# Reading a nanobody interface with a lipocalin-like protein

The target is a lipocalin-like domain-containing protein from leotiomyceta, and the binder is a nanobody of 120 residues. Every structure and every change in binding described here comes from computation, not measurement.

Target sequence: MSSQQLPLGEWVKQVNDAIFYQPKDEVALKALNEDVDSSLVVKLNHSVFTYEEMKGGVLYIRGSGGMTLNSVSEVLKWDDTEKQGGVVAHLTTFTTKNNENGQEAKKTSLITSTVKWIDGRRKLTELVEVEIEE

Starting design: QVQLVESGGALVQPGGSLRLSCAASGFTVGSAFMSWYRQAPGKEREWVAAINAGDGSPSYEDSVKGRFTISRDDARNTVYLQMNSLKPEDTAVYYCARINQDSSSLKIYWGQGTQVTVSS

A model of the two together, with the target as the first chain:
């Protein structure tokens, strides 16, 4: 947050854009280092990943053909007015490409993002996702 | 069955070099996304470097950029991590990993690890 704090949902969208949708891996890694806490836990369907495992997974997805965002909607938000964090849920549709087999997949994901104020800034600390292939 | 076997870990002095190897079986490294992670005493396992399937483009964690190089030899089905200008903070067990999307989810396959110790 520079001179003006973004609404929580917009901040999360900006972080996700940097991690998943911007073409340069360096942008994604910078966002992972600065906007995500090293205590992060990701729950994706039945899978659980640590912060460091998520880094590998992000790079795998980006290297396999990447992701294209089709739509994103904020579903529900709880603002922690005392701590400048909160919890926000987004419904996202996106397309992934798999360069190994030439397939594209359209996916829908409901993502709940937990944001806490750590070391003077917002950081993601948990992602809980339900993801399906359309 | 996927197997990953790391080797090459050793005790070296600061400034030294090592090359780690990860011999893979049960799949072809050239068509897989391969990674190195490391775990220092008392810390969580952390991502170090990765090499993409196909074109072999690499990625590195900031603290190792310019010092470490990931590569692979498709004929030997082996992934390497060349580590130069080693520092005491590079001391860790190094793990080879394969990330793959199986039917319904991402899965990470781990090797047994190889110990690297950097000390005078």
């Amino acid at each position: 947050m520079s001179s003006q704090q973004l609404p929580l949902g917009e901040w999360v969208k900006q972080v996700n854009d940097a991690i998943f949708y911007q073409p340069k891996d360096e942008v994604a890694l910078k966002a992972l280092n600065e906007d995500v806490d090293s205590s992060l836990v990701v729950k994706l369907n039945h899978s659980v990943f640590t912060y460091e495992e998520m880094k590998g997974g992000v790079l795998y997805i980006r290297g396999s053909g990447g992701m294209t965002l089709n739509s994103v909607s904020e579903v529900l938000k709880w603002d922690d007015t005392e701590k400048q964090g909160g919890v926000v849920a987004h419904l996202t549709t996106f397309t992934t490409k798999n360069n190994e087999n030439g397939q594209e997949a359209k996916k829908t994901s409901l993502i709940t993002s937990t944001v806490k104020w750590i070391d003077g800034r917002r950081k993601l600390t948990e992602l809980v996702e339900v993801e399906i292939e359309e | 069955q996927v197997q990953l076997v790391e080797s090459g870990g050793a005790l070296v002095q600061p400034g030294g070099s090592l090359r780690l190897s990860c011999a893979a079986s049960g799949f072809t490294v050239g068509s897989a996304f391969m990674s190195w992670y490391r775990q220092a005493p008392g810390k969580e396992r952390e991502w170090v470097a990765a090499i993409n399937a196909g074109d072999g483009s690499p990625s590195y964690e900031d603290s190792v950029k310019g010092r470490f190089t990931i590569s692979r030899d498709d004929a030997r089905n082996t992934v390497y991590l060349q580590m130069n200008s080693l520092k005491p903070e590079d001391t860790a067990v190094y793990y080879c990993a394969r990330i793959n999307q199986d039917s319904s989810s991402l899965k990470i396959y781990w090797g047994q690890g190889t110990q690297v110790t950097v000390s005078s």

Residues are numbered sequentially along each chain, not by an antibody scheme.

The starting design sits against a helical stretch of the target. From the binder's framework, Tyr37 and Trp47 hydrogen-bond to target Glu52, and Trp110 lies against target Glu53. Among the binding loops, or CDRs, Phe33 of CDR1 rests on target Leu59 and Tyr60. CDR3 gathers Ile99, Gln101 and Leu106 around that same tyrosine, while Leu106 and Ile108 meet target Phe49 on a strand.

## The loops around target Tyr60 and Phe49

Does the variant with p.Phe33Tyr, p.Gln101Asn and p.Leu106Gln bind less well than the starting design?

Prediction: Yes, far less well. All three original side chains touch target Tyr60, and binder Gln101 also makes a backbone hydrogen bond to it. The replacements add a hydroxyl, shorten an amide side chain and make a hydrophobic position polar. No reliable bound structure emerges, so the new contacts are unknown and the blame cannot be divided.

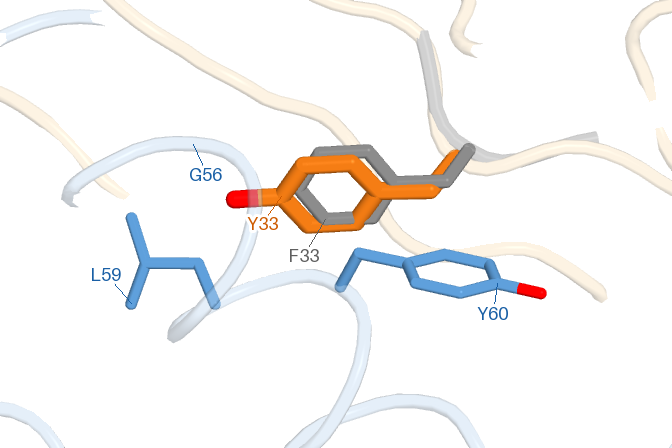
The p.Phe33Tyr variant laid onto the earlier pose, with the old side chain gray, the new one orange, and target Gly56, Leu59 and Tyr60 blue. In every panel, a dashed line is a polar contact in that particular model; a bond that most other predictions lack is treated as absent in the text.

Do p.Ala53Pro and p.Asn100Thr reduce affinity?

Prediction: Yes, sharply. Beforehand, Ala53 in CDR2 only grazes target Glu100, and Asn100 in CDR3 only grazes target Tyr60. Afterwards the binder cannot be placed with confidence. Such faint contacts do not explain the loss. Proline may distort its loop, but the two replacements are not separated.

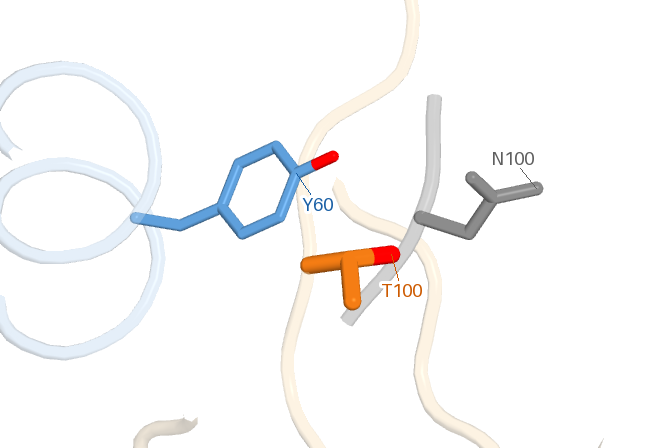
The p.Asn100Thr replacement beside target Tyr60.

Would p.Phe33Tyr alone strengthen the binder's grip?

Prediction: No, it weakens the grip greatly. Phenylalanine lies against target Leu59 and Tyr60, whereas tyrosine yields no dependable pose. The only difference is a hydroxyl, which suggests that this hydrophobic spot lacks either room or a hydrogen-bond partner for it. This replacement could by itself account for the first variant's loss.

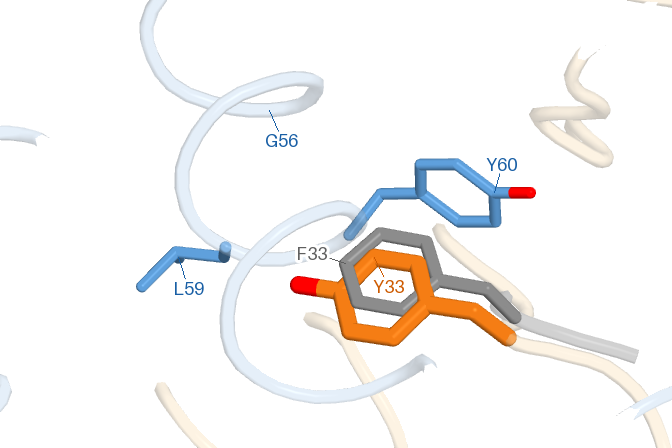
The p.Phe33Tyr replacement with target Gly56, Leu59 and Tyr60.

Which direction does binding move with p.Ile108Asn?

Prediction: Steeply downward. This CDR3 isoleucine touches target Phe49 and Glu53, and with asparagine the bound arrangement becomes uncertain. A small polar amide is probably a poor substitute for hydrocarbon against an aromatic ring.

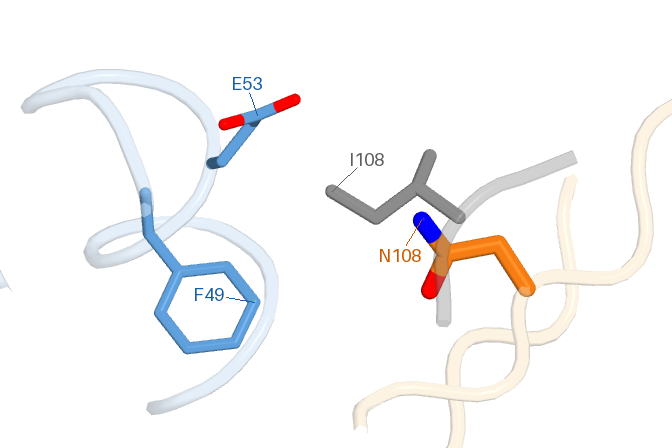
The p.Ile108Asn replacement with target Phe49 and Glu53.

What do p.Phe33Tyr and p.Ile99Val together do to affinity?

Prediction: They lower it greatly. Binder Ile99 sits over target Gly56 and Tyr60, where glycine's lack of a side chain lets it approach the helix closely. Valine is one carbon smaller, but there is no trustworthy structure to show where it would lie. It does not rescue the tyrosine at binder position 33, and its own effect is unknown.

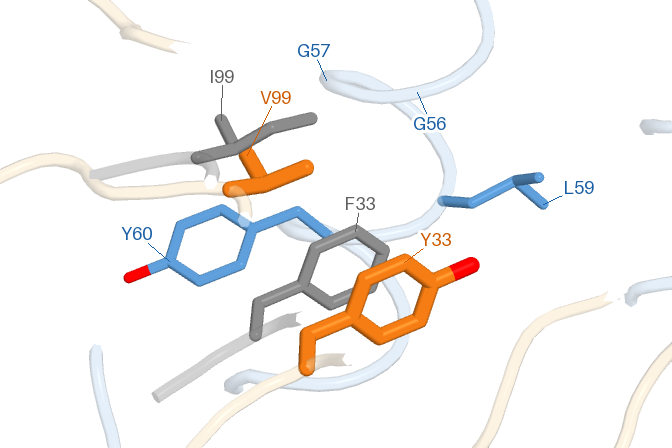
The p.Phe33Tyr and p.Ile99Val replacements with target Gly56, Gly57, Leu59 and Tyr60.

How would p.Phe33Trp with p.Ser59Glu change engagement with the target?

Prediction: Engagement becomes much weaker. Binder Phe33 presses on target Leu59, which Ser59 of CDR2 only brushes. The variant has no convincing pose. Tryptophan may be too bulky, or glutamate's charge may be unwelcome beside the leucine, or both.

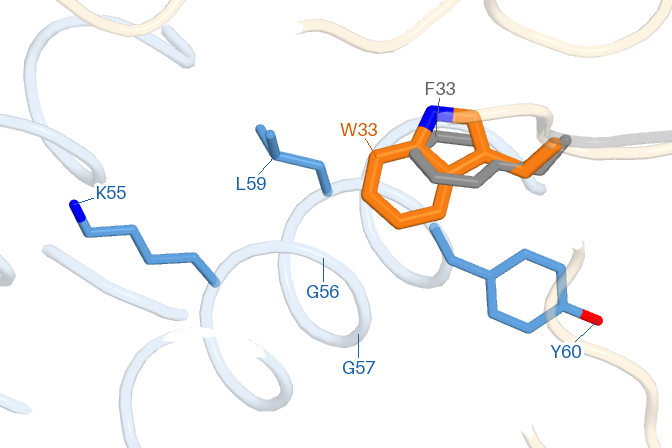
The p.Phe33Trp variant laid onto the earlier pose, with target Lys55, Gly56, Gly57, Leu59 and Tyr60.

Does the variant with p.Ala32Ile, p.Phe33Met and p.Asn100Asp bind less well than the best design so far?

Prediction: Yes, by a wide margin. Binder Ala32 and Asn100 make only glancing contact with target Glu100 and Tyr60, respectively, so Phe33 has the most packing to lose. Flexible methionine may not stand in for a flat ring, though with three replacements and an unresolved pose that remains a guess.

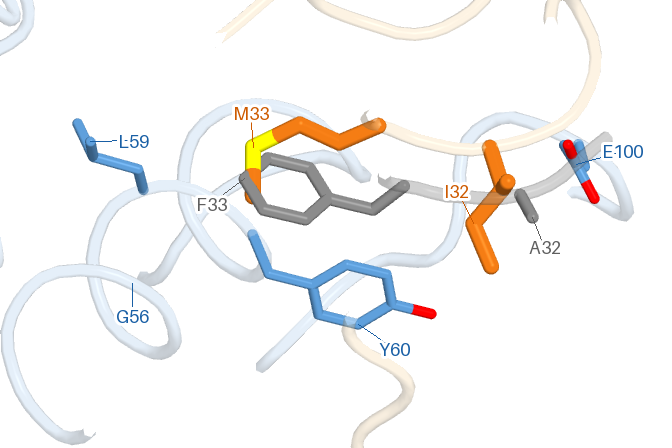
The p.Phe33Met and p.Ala32Ile replacements with target Gly56, Leu59, Tyr60 and Glu100.

Does p.Leu106Asp reduce affinity?

Prediction: Yes, severely. The CDR3 leucine lies against two target aromatics, Phe49 and Tyr60, and the aspartate variant cannot be positioned reliably. A carboxylate gives up its surrounding water reluctantly, and these rings probably offer little in return.

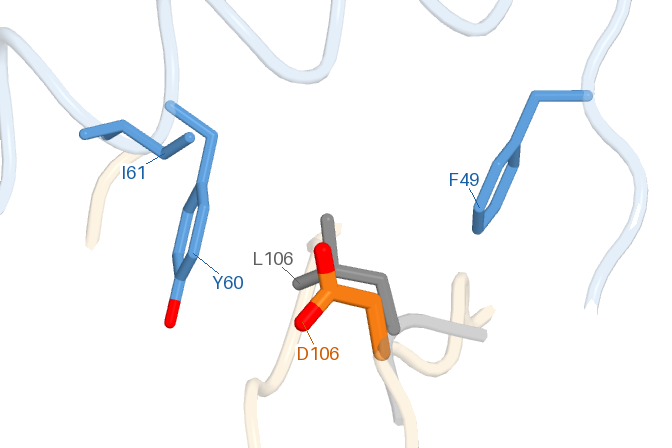
The p.Leu106Asp replacement with target Phe49, Tyr60 and Ile61.

Would p.Ser31Lys with p.Leu106Val strengthen the grip?

Prediction: No, it weakens it. In CDR1, lysine skims target Glu100 just as serine does. In CDR3, valine keeps the contact with target Phe49 but loses Tyr60. Shorter reach is a plausible cause, although the lysine may contribute. The loss is milder than with aspartate, consistent with a preference for hydrocarbon here.

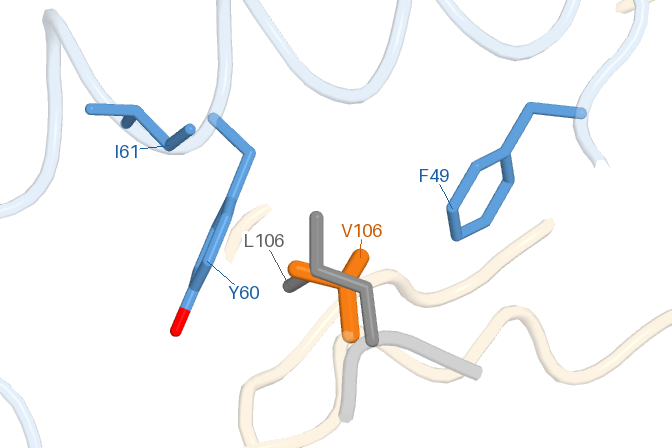
The p.Leu106Val replacement with target Phe49, Tyr60 and Ile61.

Which way does binding move with p.Ile108Thr?

Prediction: Downward. Isoleucine's contacts with target Phe49 and Glu53 disappear, and threonine makes no lasting ones. Threonine branches as isoleucine does, which may be why it costs less than asparagine, but both results point to a need for hydrophobic bulk. The starting design remains the best so far.

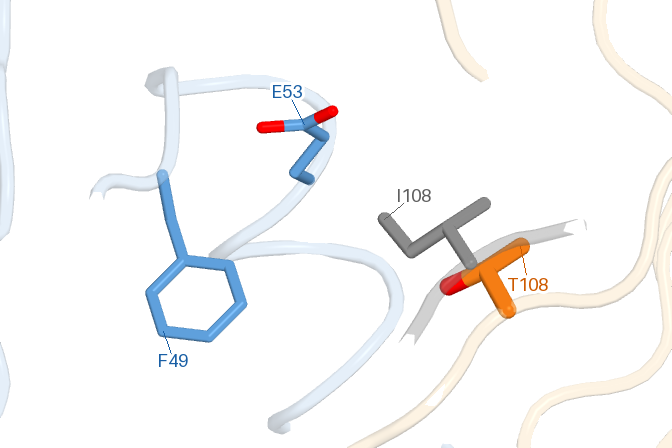
The p.Ile108Thr replacement with target Phe49 and Glu53.

## CDR2, CDR3 and the polar rim

What do p.Ser57Lys and p.Ser105Gly do to affinity?

Prediction: They raise it. Neither serine has a stable contact with the target. The new Lys57 in CDR2 forms a salt bridge with target Asp25, while Gly105 in CDR3 stays out of contact. A long, positive side chain reaching an acid is the likelier explanation, though glycine could help by loosening its loop. Both replacements are carried forward in the new best design so far.

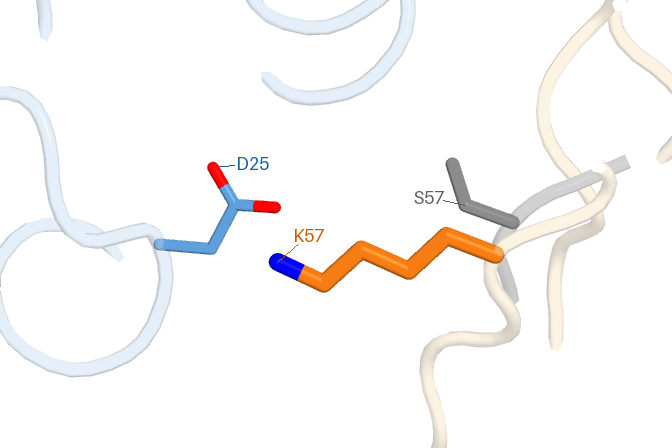
The p.Ser57Lys replacement with target Asp25.

How would adding p.Ser59Ile, p.Asn100Thr and p.Gln101Glu change engagement?

Prediction: It strengthens engagement. Binder Ile59 settles against target Leu59, which serine only brushes. Binder Thr100 keeps a light touch on target Tyr60 and adds one on Glu100. Binder Glu101, like the glutamine before it, lies against target Tyr60 and hydrogen-bonds to it, but its charge also allows a salt bridge with target Lys107.

Elsewhere, binder Arg98 gains a salt bridge with target Glu100, binder Ser104 a backbone hydrogen bond to target Asn45, and binder Tyr37 a contact with target Glu53. Both added packing and charge pairing may help, and no single replacement can take the credit. All three are carried forward. Since threonine is tolerated here, suspicion for the earlier loss with p.Ala53Pro and p.Asn100Thr shifts toward the proline.

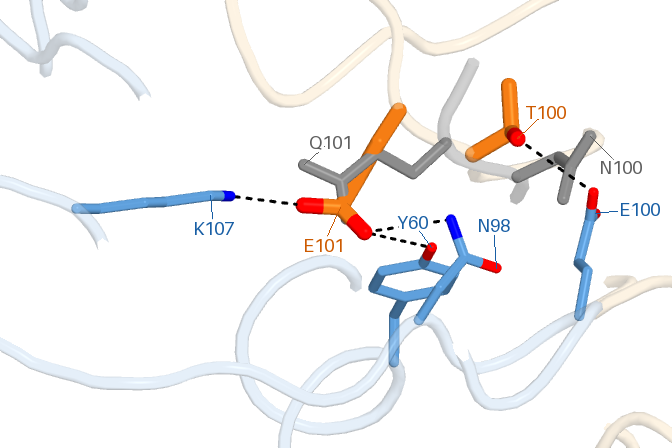
The p.Gln101Glu and p.Asn100Thr replacements with target Tyr60, Asn98, Glu100 and Lys107.

Does the variant with p.Asn52Asp, p.Ala53Thr and p.Arg98Phe bind less well than the best design so far?

Prediction: Yes, much less well. Phenylalanine at binder position 98 gives up the salt bridge with target Glu100 and finds no steady partner. In CDR2, Ala53 rests on target Asn99, whereas threonine merely grazes Glu100, and aspartate keeps asparagine's faint contact with target Gly63. The hydrogen bond from binder Ser104 to target Asn45 also goes. Removing a positive charge and adding a negative one probably suits this acidic neighbourhood poorly, but the effects are not separated. None of the three is kept.

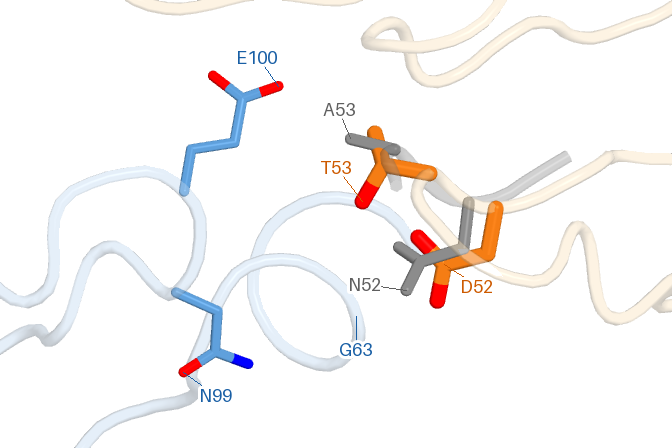
The p.Asn52Asp and p.Ala53Thr replacements with target Gly63, Asn99 and Glu100.

Does p.Lys107Val, in the binder's CDR3, reduce affinity?

Prediction: No, it raises it. Neither lysine nor valine holds a contact with the target here, so the contacts do not explain the gain. Valine might steady the backbone between binder Leu106 and Ile108, but that is conjecture. The replacement is carried forward.

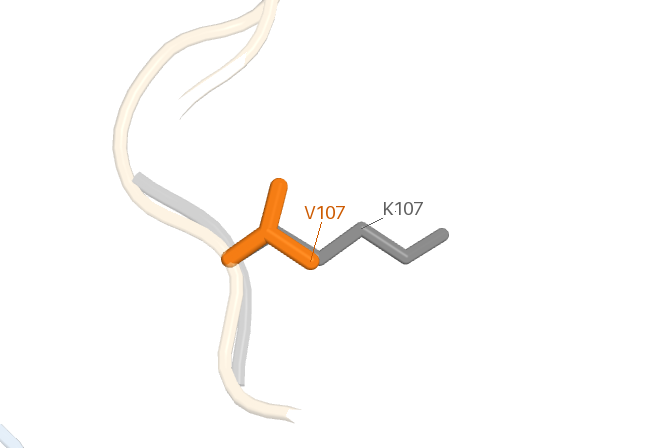
The binder's p.Lys107Val replacement, with no target residue near enough to draw.

Would p.Glu101Trp strengthen the grip?

Prediction: No, it weakens it greatly. Tryptophan lies against target Tyr60, makes a backbone hydrogen bond to it and also reaches Ile61, but glutamate's salt bridge with target Lys107 is gone. Further away, binder Phe33 loses contact with target Asn99, and binder Asn52 loses its packing and hydrogen bond with target Gly63. The large ring seems to gain local contact at the price of a charge pair and the seating of other loops. Glutamate stays.

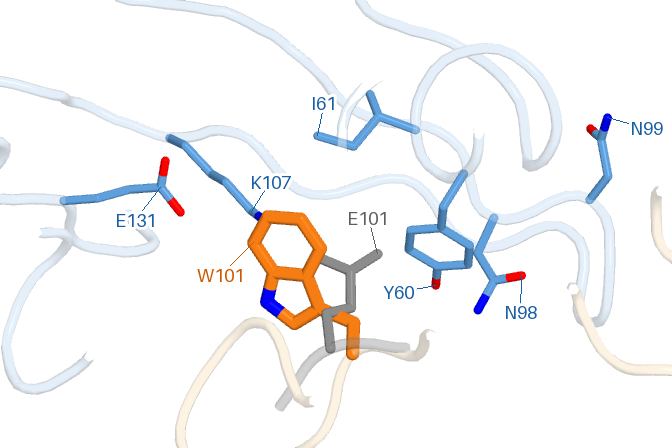
The p.Glu101Trp replacement with target Tyr60, Ile61, Asn98, Asn99, Lys107 and Glu131.

## The whole interface

The best design overall carries p.Ser57Lys, p.Ser59Ile, p.Asn100Thr, p.Gln101Glu, p.Ser105Gly and p.Lys107Val. It is predicted to bind far better than the starting design, and its interface is modelled with confidence.

Final design: QVQLVESGGALVQPGGSLRLSCAASGFTVGSAFMSWYRQAPGKEREWVAAINAGDGKPIYEDSVKGRFTISRDDARNTVYLQMNSLKPEDTAVYYCARITEDSSGLVIYWGQGTQVTVSS

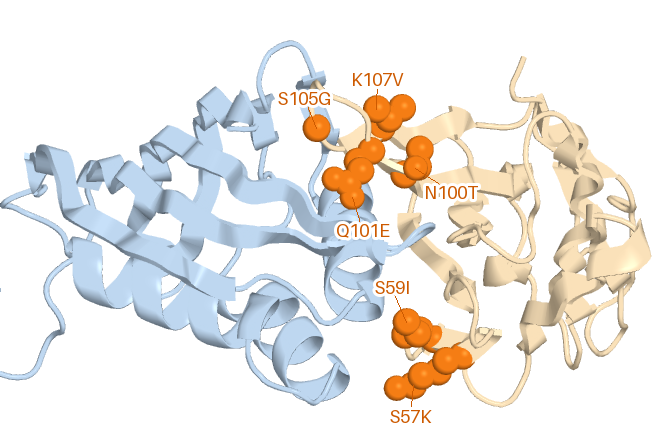
The final complex, with the target pale blue, the binder pale orange and the side chains that differ from the start as orange spheres.

What, then, does this target want from a binder? At the centre, the predictions favor closely fitted hydrophobic side chains. Binder Phe33 covers target Leu59 and Tyr60, binder Ile99 lies over target Gly56, and binder Leu106 and Ile108 cover target Phe49. Isoleucine at binder position 59 extends this patch. The framework's Tyr37, Trp47 and Trp110 hold the helix around target Glu52 and Glu53, though no variant tests them.

At the rim, the favored designs pair opposite charges: binder Lys57 with target Asp25, binder Arg98 with target Glu100, and binder Glu101 with target Lys107. The first pair is the least certain, since it appears when the lysine is introduced but is not among the final design's contacts. Valine is also preferred to lysine at binder position 107, without touching the target.

The predictions argue against tyrosine at binder position 33, small polar or charged side chains at 106 and 108, and tryptophan at 101. More tentatively, because the evidence comes from combined replacements, they also discourage tryptophan or methionine at 33, anything larger than alanine at 53, and giving up the arginine at 98.